A phenylalanine sits in a loop of our target, just ahead of a beta strand rich in greasy side chains. That target is TsaE, a tRNA threonylcarbamoyladenosine biosynthesis protein from Clostridia.

Here is its sequence: MSEVTRFMTHGQEETIALASAVAQMLAPGDTVLLHGDLGAGKSVFARGLGRGLGVTGAMPSPTFVLLIPHEGRVPFYHYDLYRISDPDEFEQAGLDEFIGGDGVAAVEWPEMADLDVEPALTVTIERTDDDDAARVISIVNAGVKGYNPEALSRWRTEA

And here is our starting 64-residue minibinder: RYLEYIVPVDDPRYPGPVFLRFRFRADGRPSRGPIELISASPPPPDEVVEEGAERLLAVLEEMR

Modelled complex:
């Protein structure tokens, strides 16, 4: 049964810290699906995932480069599907090659390709009305065996 | 040693983006290193490949 776990962060560094902790729970074949409006923090979360997997150096947003691969303790594939208009084209062009494979994939805008993968964490990032730096981060687990929300308790919220 | 990057380029001759797959050295060498077009979907004229390569080089420079 999938349960929603909710978290609150204040500022980019706290979002990175949460994402880095989540990354410790991931194994090759796992996917993180990142939802949220433009500017909500999907790329910040993805940088935290990469940092938690041992990626060093800058991790620019792949919005204008659909896939940027990185090397961490396992391969880290950072996708941004904002530019995808046809899910069939995504599959037929083999663009999903690195999802579910030898590394961890973080996918921004997965809805653009109607992406339905397991094992995955579905992460939704939302702004709040009263604090521009605050984010509510909701995580739904679909088969990621290492996901342990008890280890994330310091960010946990009842929202 | 080599990593694969996927770069979309819009061109009015095509109904959707042209997807360019490039290969580049994984060791973080300067942006002047070779990037190689592995494939394109659909196959495009050279100026589309050049636009994609320029975009990728800018991203790779940012990663240095």
């Amino acid at each position: 049964m999938s349960e929603v776990t909710r978290f609150m962060t204040h500022g980019q560094e706290e979002t990175i810290a949460l994402a880095s902790a989540v990354a410790q729970m991931l194994a090759p074949g796992d996917t993180v699906l990142l939802h949220g409006d433009l500017g909500a923090g999907k790329s910040v979360f993805a940088r935290g995932l990469g940092r938690g997997l041992g990626v060093t150096g800058a991790m620019p947003s792949p919005t204008f480069v659909l896939l940027i691969p990185h090397e961490g303790r396992v391969p880290f594939y950072h996708y941004d599907l904002y530019r995808i208009s046809d899910p069939d084209e995504f599959e037929q062009a083999g663009l999903d090659e690195f999802i579910g494979g030898d590394g961890v994939a973080a996918v921004e805008w997965p809805e653009m390709a109607d992406l339905d993968v397991e094992p995955a964490l579905t992460v939704t990032i939302e702004r709040t009305d009263d604090d521009d730096a605050a984010r509510v981060i909701s995580i739904v687990n679909a088969g990621v065996k290492g996901y342990n929300p008890e280890a994330l308790s310091r960010w946990r919220t009842e929202a | 040693r080599y990593l694969e990057y996927i770069v979309p380029v819009d061109d009015p001759r095509y109904p959707g983006p042209v997807f360019l797959r490039f290969r580049f050295r994984a060791d973080g060498r300067p942006s002047r290193g070779p990037i190689e077009l592995i494939s394109a979907s659909p196959p495009p004229p050279d100026e589309v490949v050049e636009e994609g390569a320029e975009r990728l080089l800018a991203v790779l420079e940012e990663m240095r």

All the structures and binding outcomes you will see are computed, not measured. The binder's first strand pairs with target Leu66 and Leu67, with its second strand and helix touching the surfaces on either side. Every swap is in the binder, and each mutant is built on and compared with the current lead, initially this starting design.

## Mutant 1

If we change phenylalanine 19 to histidine and arginine 55 to tyrosine, binding is predicted to be far poorer. Phe19 lay against target Leu66, Ile84, Glu89 and Leu95, and Arg55 against Phe64. Histidine may be too polar for that first patch, but the mutant yields no trustworthy complex to inspect.

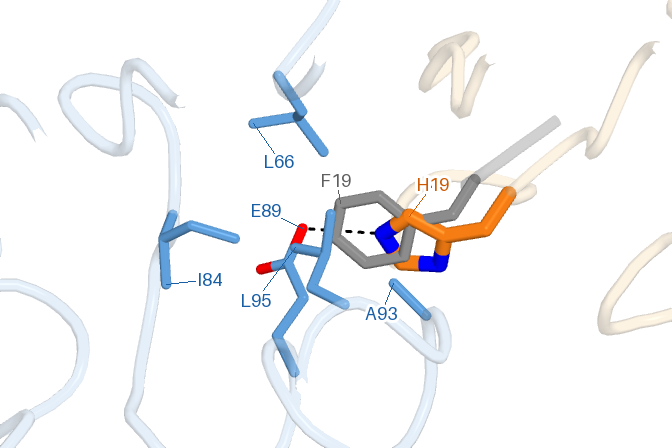
Phenylalanine 19 to histidine near target Leu66, Ile84 and Leu95, with the old side chain gray, the new one orange and target residues blue. Here and below, any dashes link polar atoms that lie close in one sampled model; the text counts only contacts that most of the models share.

## Mutant 2

After methionine 63 to glutamine, predicted affinity stands above the current lead's. This helix residue keeps target Pro60 but trades Ile68 for hydrogen bonds to His70 and the Pro69 backbone, which plausibly explains the gain. We carry it forward.

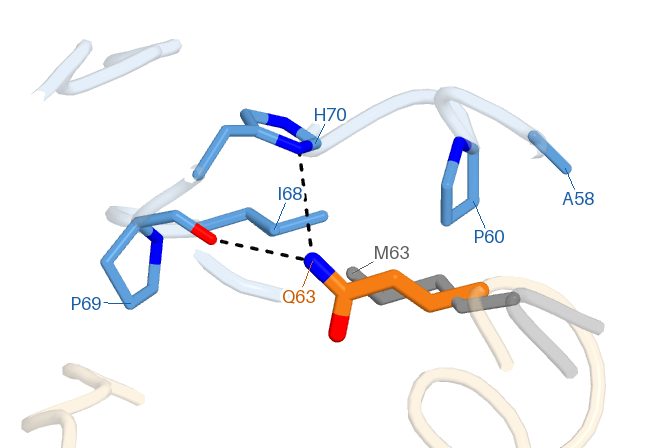
Methionine 63 to glutamine, with target Pro60, Pro69 and His70.

## Mutant 3

With glutamate 4 to glutamine, the model suggests much weaker binding. This first-strand residue still touches target Phe98 and no longer puts a negative charge beside Glu97. That ought to help, so the contacts leave the loss unexplained.

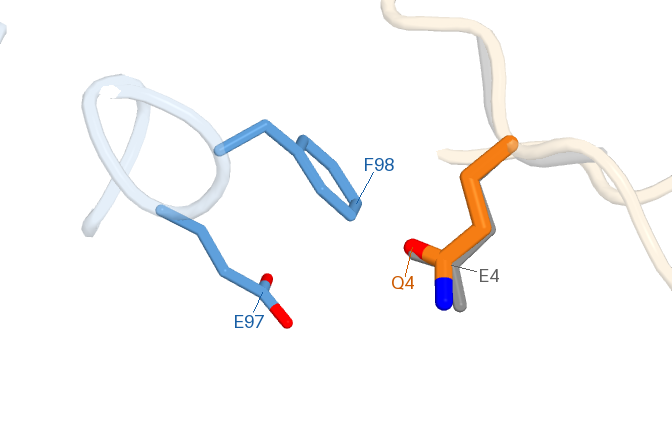
Glutamate 4 to glutamine, with target Glu97 and Phe98.

## Mutant 4

Next come proline 8 to methionine and proline 34 to glycine. The computed verdict is a greatly improved binder. Met8 keeps target Leu66 and Arg83, leaves Val65, and adds a backbone hydrogen bond to Phe64. Unlike proline, it has a backbone NH, which may extend the strand pairing. Loop position 34 has no lasting target contact, though we cannot separate the two swaps. Both enter the current lead.

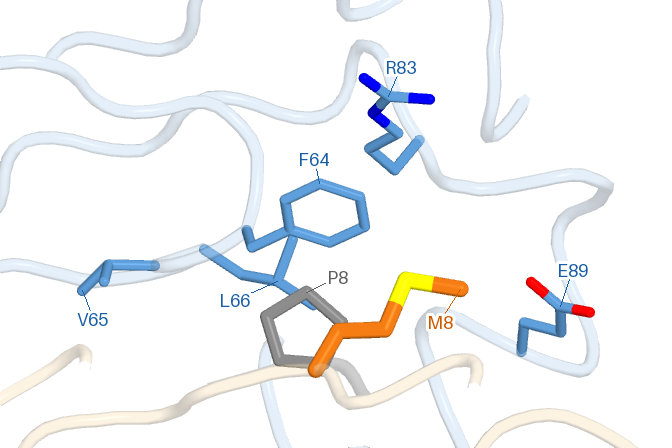
Proline 8 to methionine, with target Phe64, Leu66 and Arg83.

## Mutant 5

Checked in silico, valine 7 to leucine with serine 41 to leucine looks like a major downgrade. Position 7 still touches target Val65. On the third strand, Leu41 merely rests against Gln92, where serine made hydrogen bonds, and losing those may contribute.

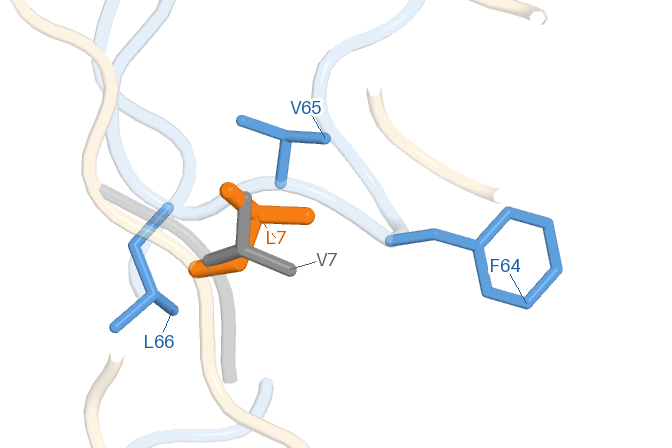
Valine 7 to leucine, with target Phe64, Val65 and Leu66.

## Mutant 6

If we change aspartate 27 to glycine and glutamine 63 to methionine, binding is expected to be better. Met63 gives up the hydrogen bond to target His70 and instead lies against Pro60, Ile68 and His70. Loop position 27 stays clear of the target. Since glutamine won earlier, the gain may come from Gly27 or the changed background. This becomes the current lead.

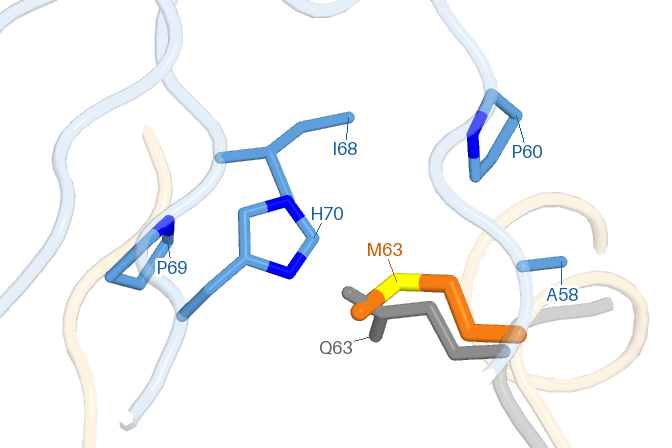
Glutamine 63 to methionine, with target Pro60, Ile68 and His70.

## Mutant 7

After arginine 55 to asparagine and glutamate 62 to aspartate, predicted affinity is level with the current lead's. Asn55 still meets target Phe64, while the shorter Asp62 only grazes Pro60 and Ala58. These helix positions seem tolerant. We keep the current lead.

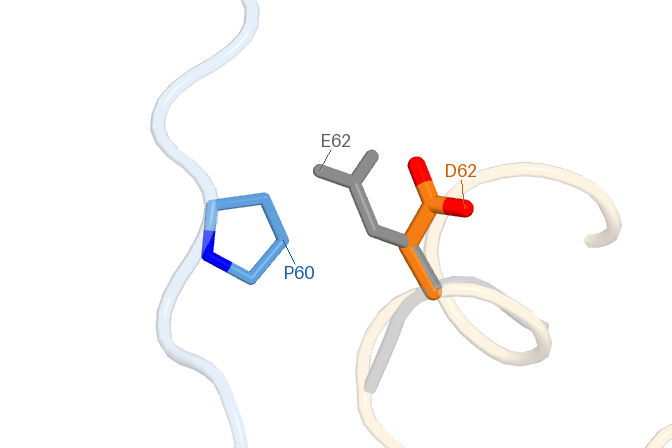
Glutamate 62 to aspartate, with target Pro60.

## Mutant 8

With tyrosine 5 to leucine and valine 59 to threonine, the model suggests far worse binding. Leu5 still reaches target Ile68 and Pro69 and adds Val65, while Thr59 trades Val65 for Ile68. Losing a broad ring or adding a hydroxyl among greasy residues could each be costly.

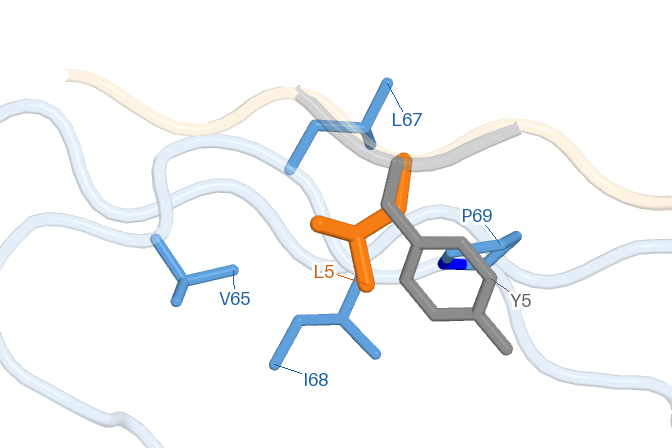
Tyrosine 5 to leucine, with target Val65, Ile68 and Pro69.

## Mutant 9

Now we take glutamate 4 to glutamine with isoleucine 6 to valine. The computed verdict is an equivalent binder, and the current lead stays. Val6 loses target Ala93 but preserves Leu95 and the backbone bonds to Leu66 and Leu67. Gln4 touches Phe98, and its earlier penalty apparently depends on context.

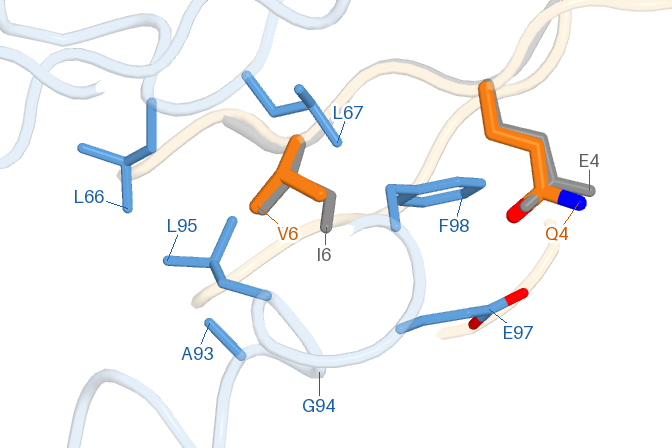
Isoleucine 6 to valine and glutamate 4 to glutamine, with target Leu66, Leu67 and Phe98.

## Mutant 10

In silico, glutamate 4 to arginine with arginine 21 to leucine looks like a downgrade. Arg4 forms a salt bridge with target Glu97, while second-strand position 21 loses its own. The two bridges may not be interchangeable.

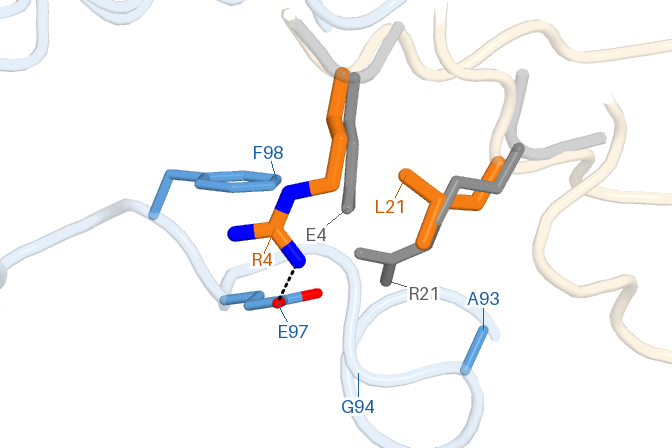
Glutamate 4 to arginine and arginine 21 to leucine, with target Glu97 and Phe98.

## Mutant 11

If we change valine 7 to tyrosine and methionine 8 to valine, binding is predicted to be much poorer. Tyr7 adds target Phe64 to its Val65 contact. Val8 retains the backbone bond to Phe64 but loses Leu66, so Met8's reach may matter, or tyrosine may be too bulky.

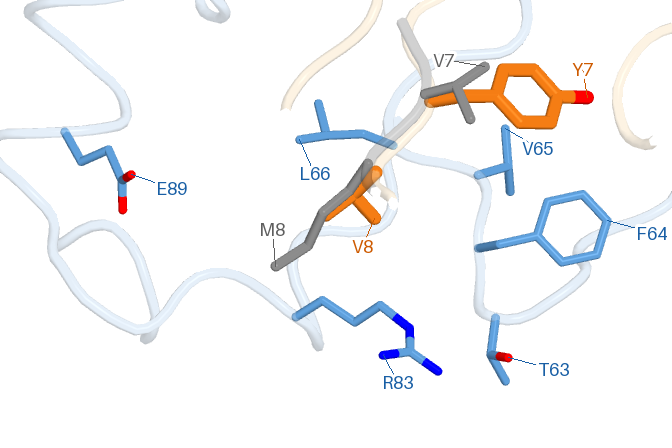
Methionine 8 to valine and valine 7 to tyrosine, with target Phe64, Val65 and Leu66.

## Mutant 12

After phenylalanine 19 to asparagine and arginine 21 to histidine, modelled affinity falls far below the current lead's. Asn19 hydrogen-bonds to target Glu89 but abandons Leu66, Ile84 and Gln92, and His21 loses the Glu97 salt bridge. One polar bond seems poor compensation.

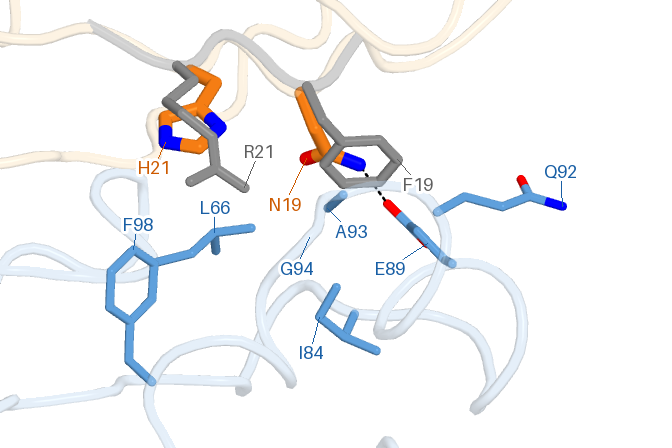
Phenylalanine 19 to asparagine and arginine 21 to histidine, with target Leu66, Ile84 and Glu89.

## Mutant 13

With leucine 3 to valine and arginine 21 to alanine, the model suggests much weaker binding. On the first strand, Val3 keeps target Pro69 but loses Glu71, and Ala21 cannot reach Glu97. Every mutant that removes Arg21 has fared worse, although each carries another swap.

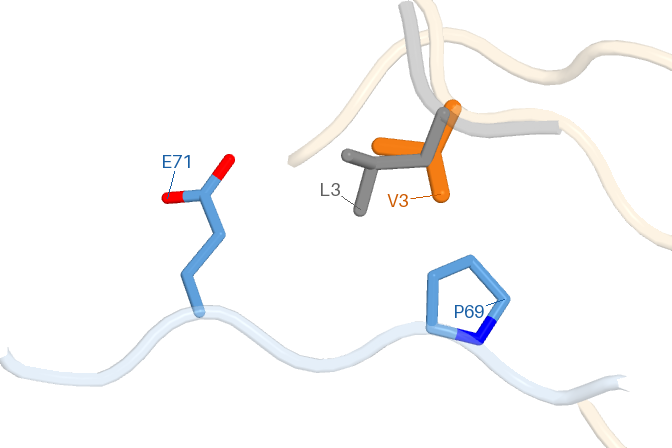
Leucine 3 to valine, with target Pro69 and Glu71.

## Mutant 14

For valine 59 to tryptophan, the computed verdict is a severely impaired binder. The ring adds target Pro60 and Ile68 to valine's Pro62 and Val65. Yet binder Val7, Glu62 and Met63 each lose a contact, suggesting that it crowds out its neighbors.

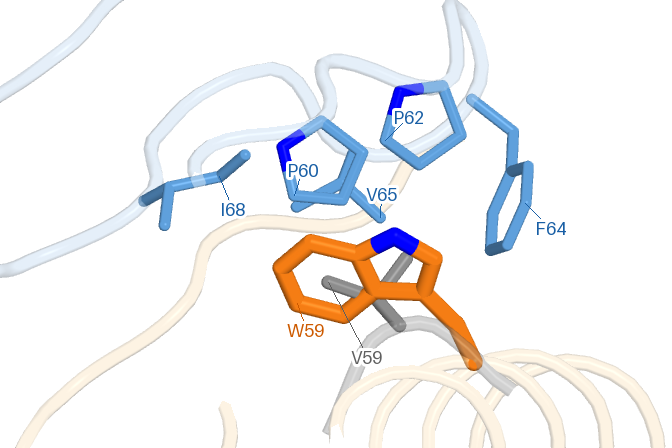
Valine 59 to tryptophan, with target Pro60, Pro62, Val65 and Ile68.

## Mutant 15

Checked in silico, tyrosine 5 to threonine looks like a steep downgrade. Threonine hydrogen-bonds to the backbone of target Leu67 but leaves Ile68 and Pro69, and binder Ile6 loses its own backbone bond to Leu67. The ring probably helps seat the strand.

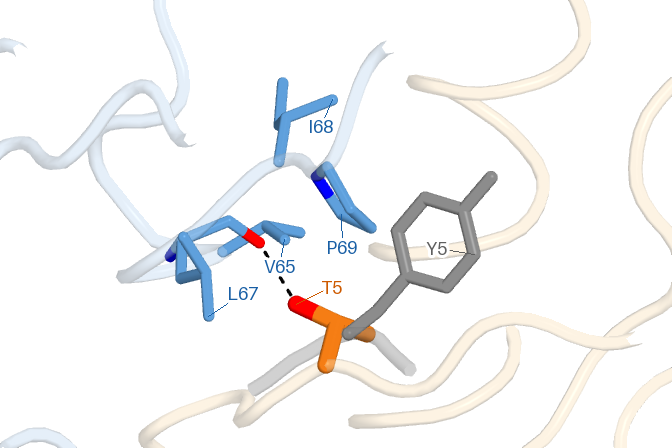
Tyrosine 5 to threonine, with target Leu67, Ile68 and Pro69.

## Mutant 16

If we change isoleucine 6 to methionine and phenylalanine 19 to leucine, binding is expected to be poorer. Met6 keeps its backbone bonds, but its side chain shifts from target Leu66 toward Phe98. Leu19 touches only Ala93 and Leu95. Neither now covers Leu66, a plausible cost.

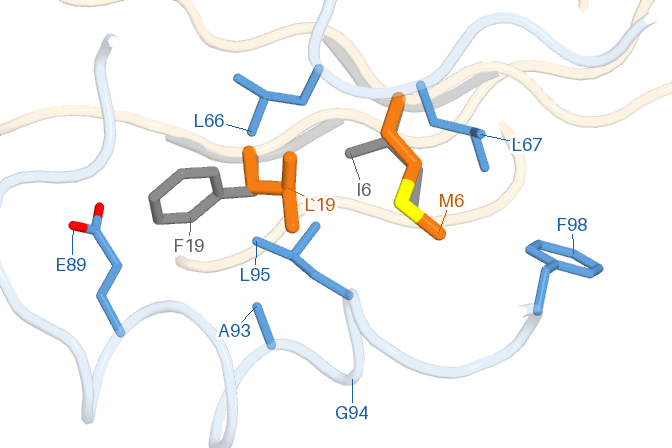
Isoleucine 6 to methionine and phenylalanine 19 to leucine, with target Leu66, Leu95 and Phe98.

## Mutant 17

After arginine 1 to alanine and glutamate 62 to phenylalanine, predicted affinity is about level with the current lead's. The terminal salt bridge to target Glu71 disappears, while Phe62 adds Ala58 to its Pro60 contact. The effects may be small or may cancel, and we keep the current lead.

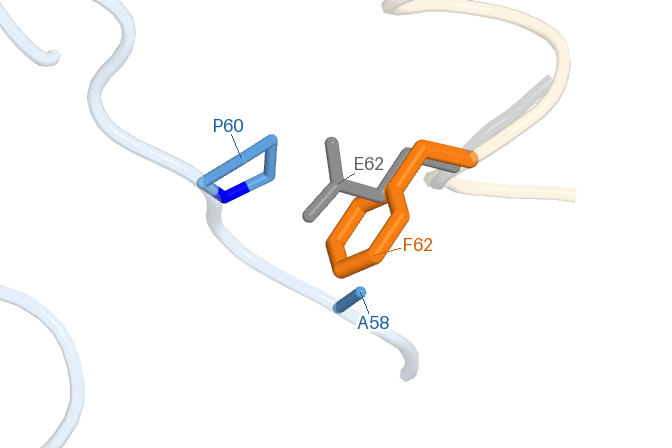
Glutamate 62 to phenylalanine, with target Ala58 and Pro60.

## Mutant 18

With phenylalanine 19 to methionine, the model suggests worse binding. Methionine retains target Leu66, Glu89 and Ala93 but misses Ile84 and Gln92, and binder Ser41 loses its hydrogen bonds to Gln92. Being greasy seems insufficient here without the ring's breadth.

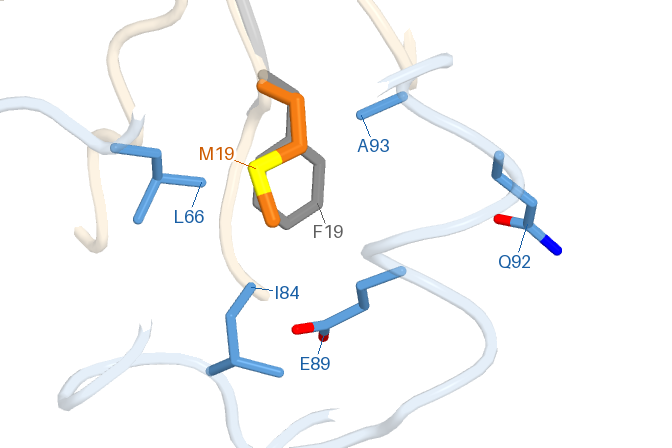
Phenylalanine 19 to methionine, with target Leu66, Ile84 and Gln92.

## What the target wants

Our best design is mutant 6, predicted to bind far better than the start, with a confidently modelled interface. It carries proline 8 to methionine, aspartate 27 to glycine and proline 34 to glycine, with position 63 back at methionine.

Here is its sequence: RYLEYIVMVDDPRYPGPVFLRFRFRAGGRPSRGGIELISASPPPPDEVVEEGAERLLAVLEEMR

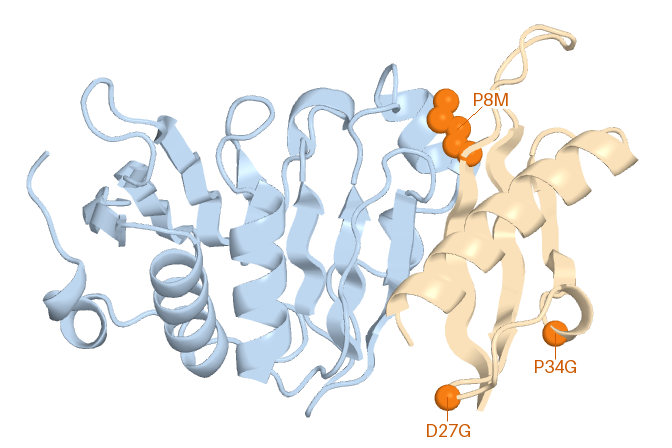
The final complex, with the target pale blue, the binder pale orange and side chains that differ from the start as orange spheres.

The predictions favor a binder strand paired with target Phe64, Leu66 and Leu67, carrying a branched hydrophobic residue at 6 and methionine at 8. They favor aromatic rings on either side: Tyr5 over target Ile68 and Pro69, and Phe19 over Leu66 and Ile84. Compact valines suit 7 and 59, beside target Val65. Arg21 bridging to target Glu97 and Ser41 bonding to Gln92 look worth keeping, though that evidence, like the evidence for 6, 7 and 8, comes from paired swaps.

Binder positions 1, 55 and 62 appear more forgiving, and 63 can take methionine or glutamine. The predictions argue against shrinking either ring, forcing bulk into 59, or assuming that an extra contact or a relieved charge clash must improve binding.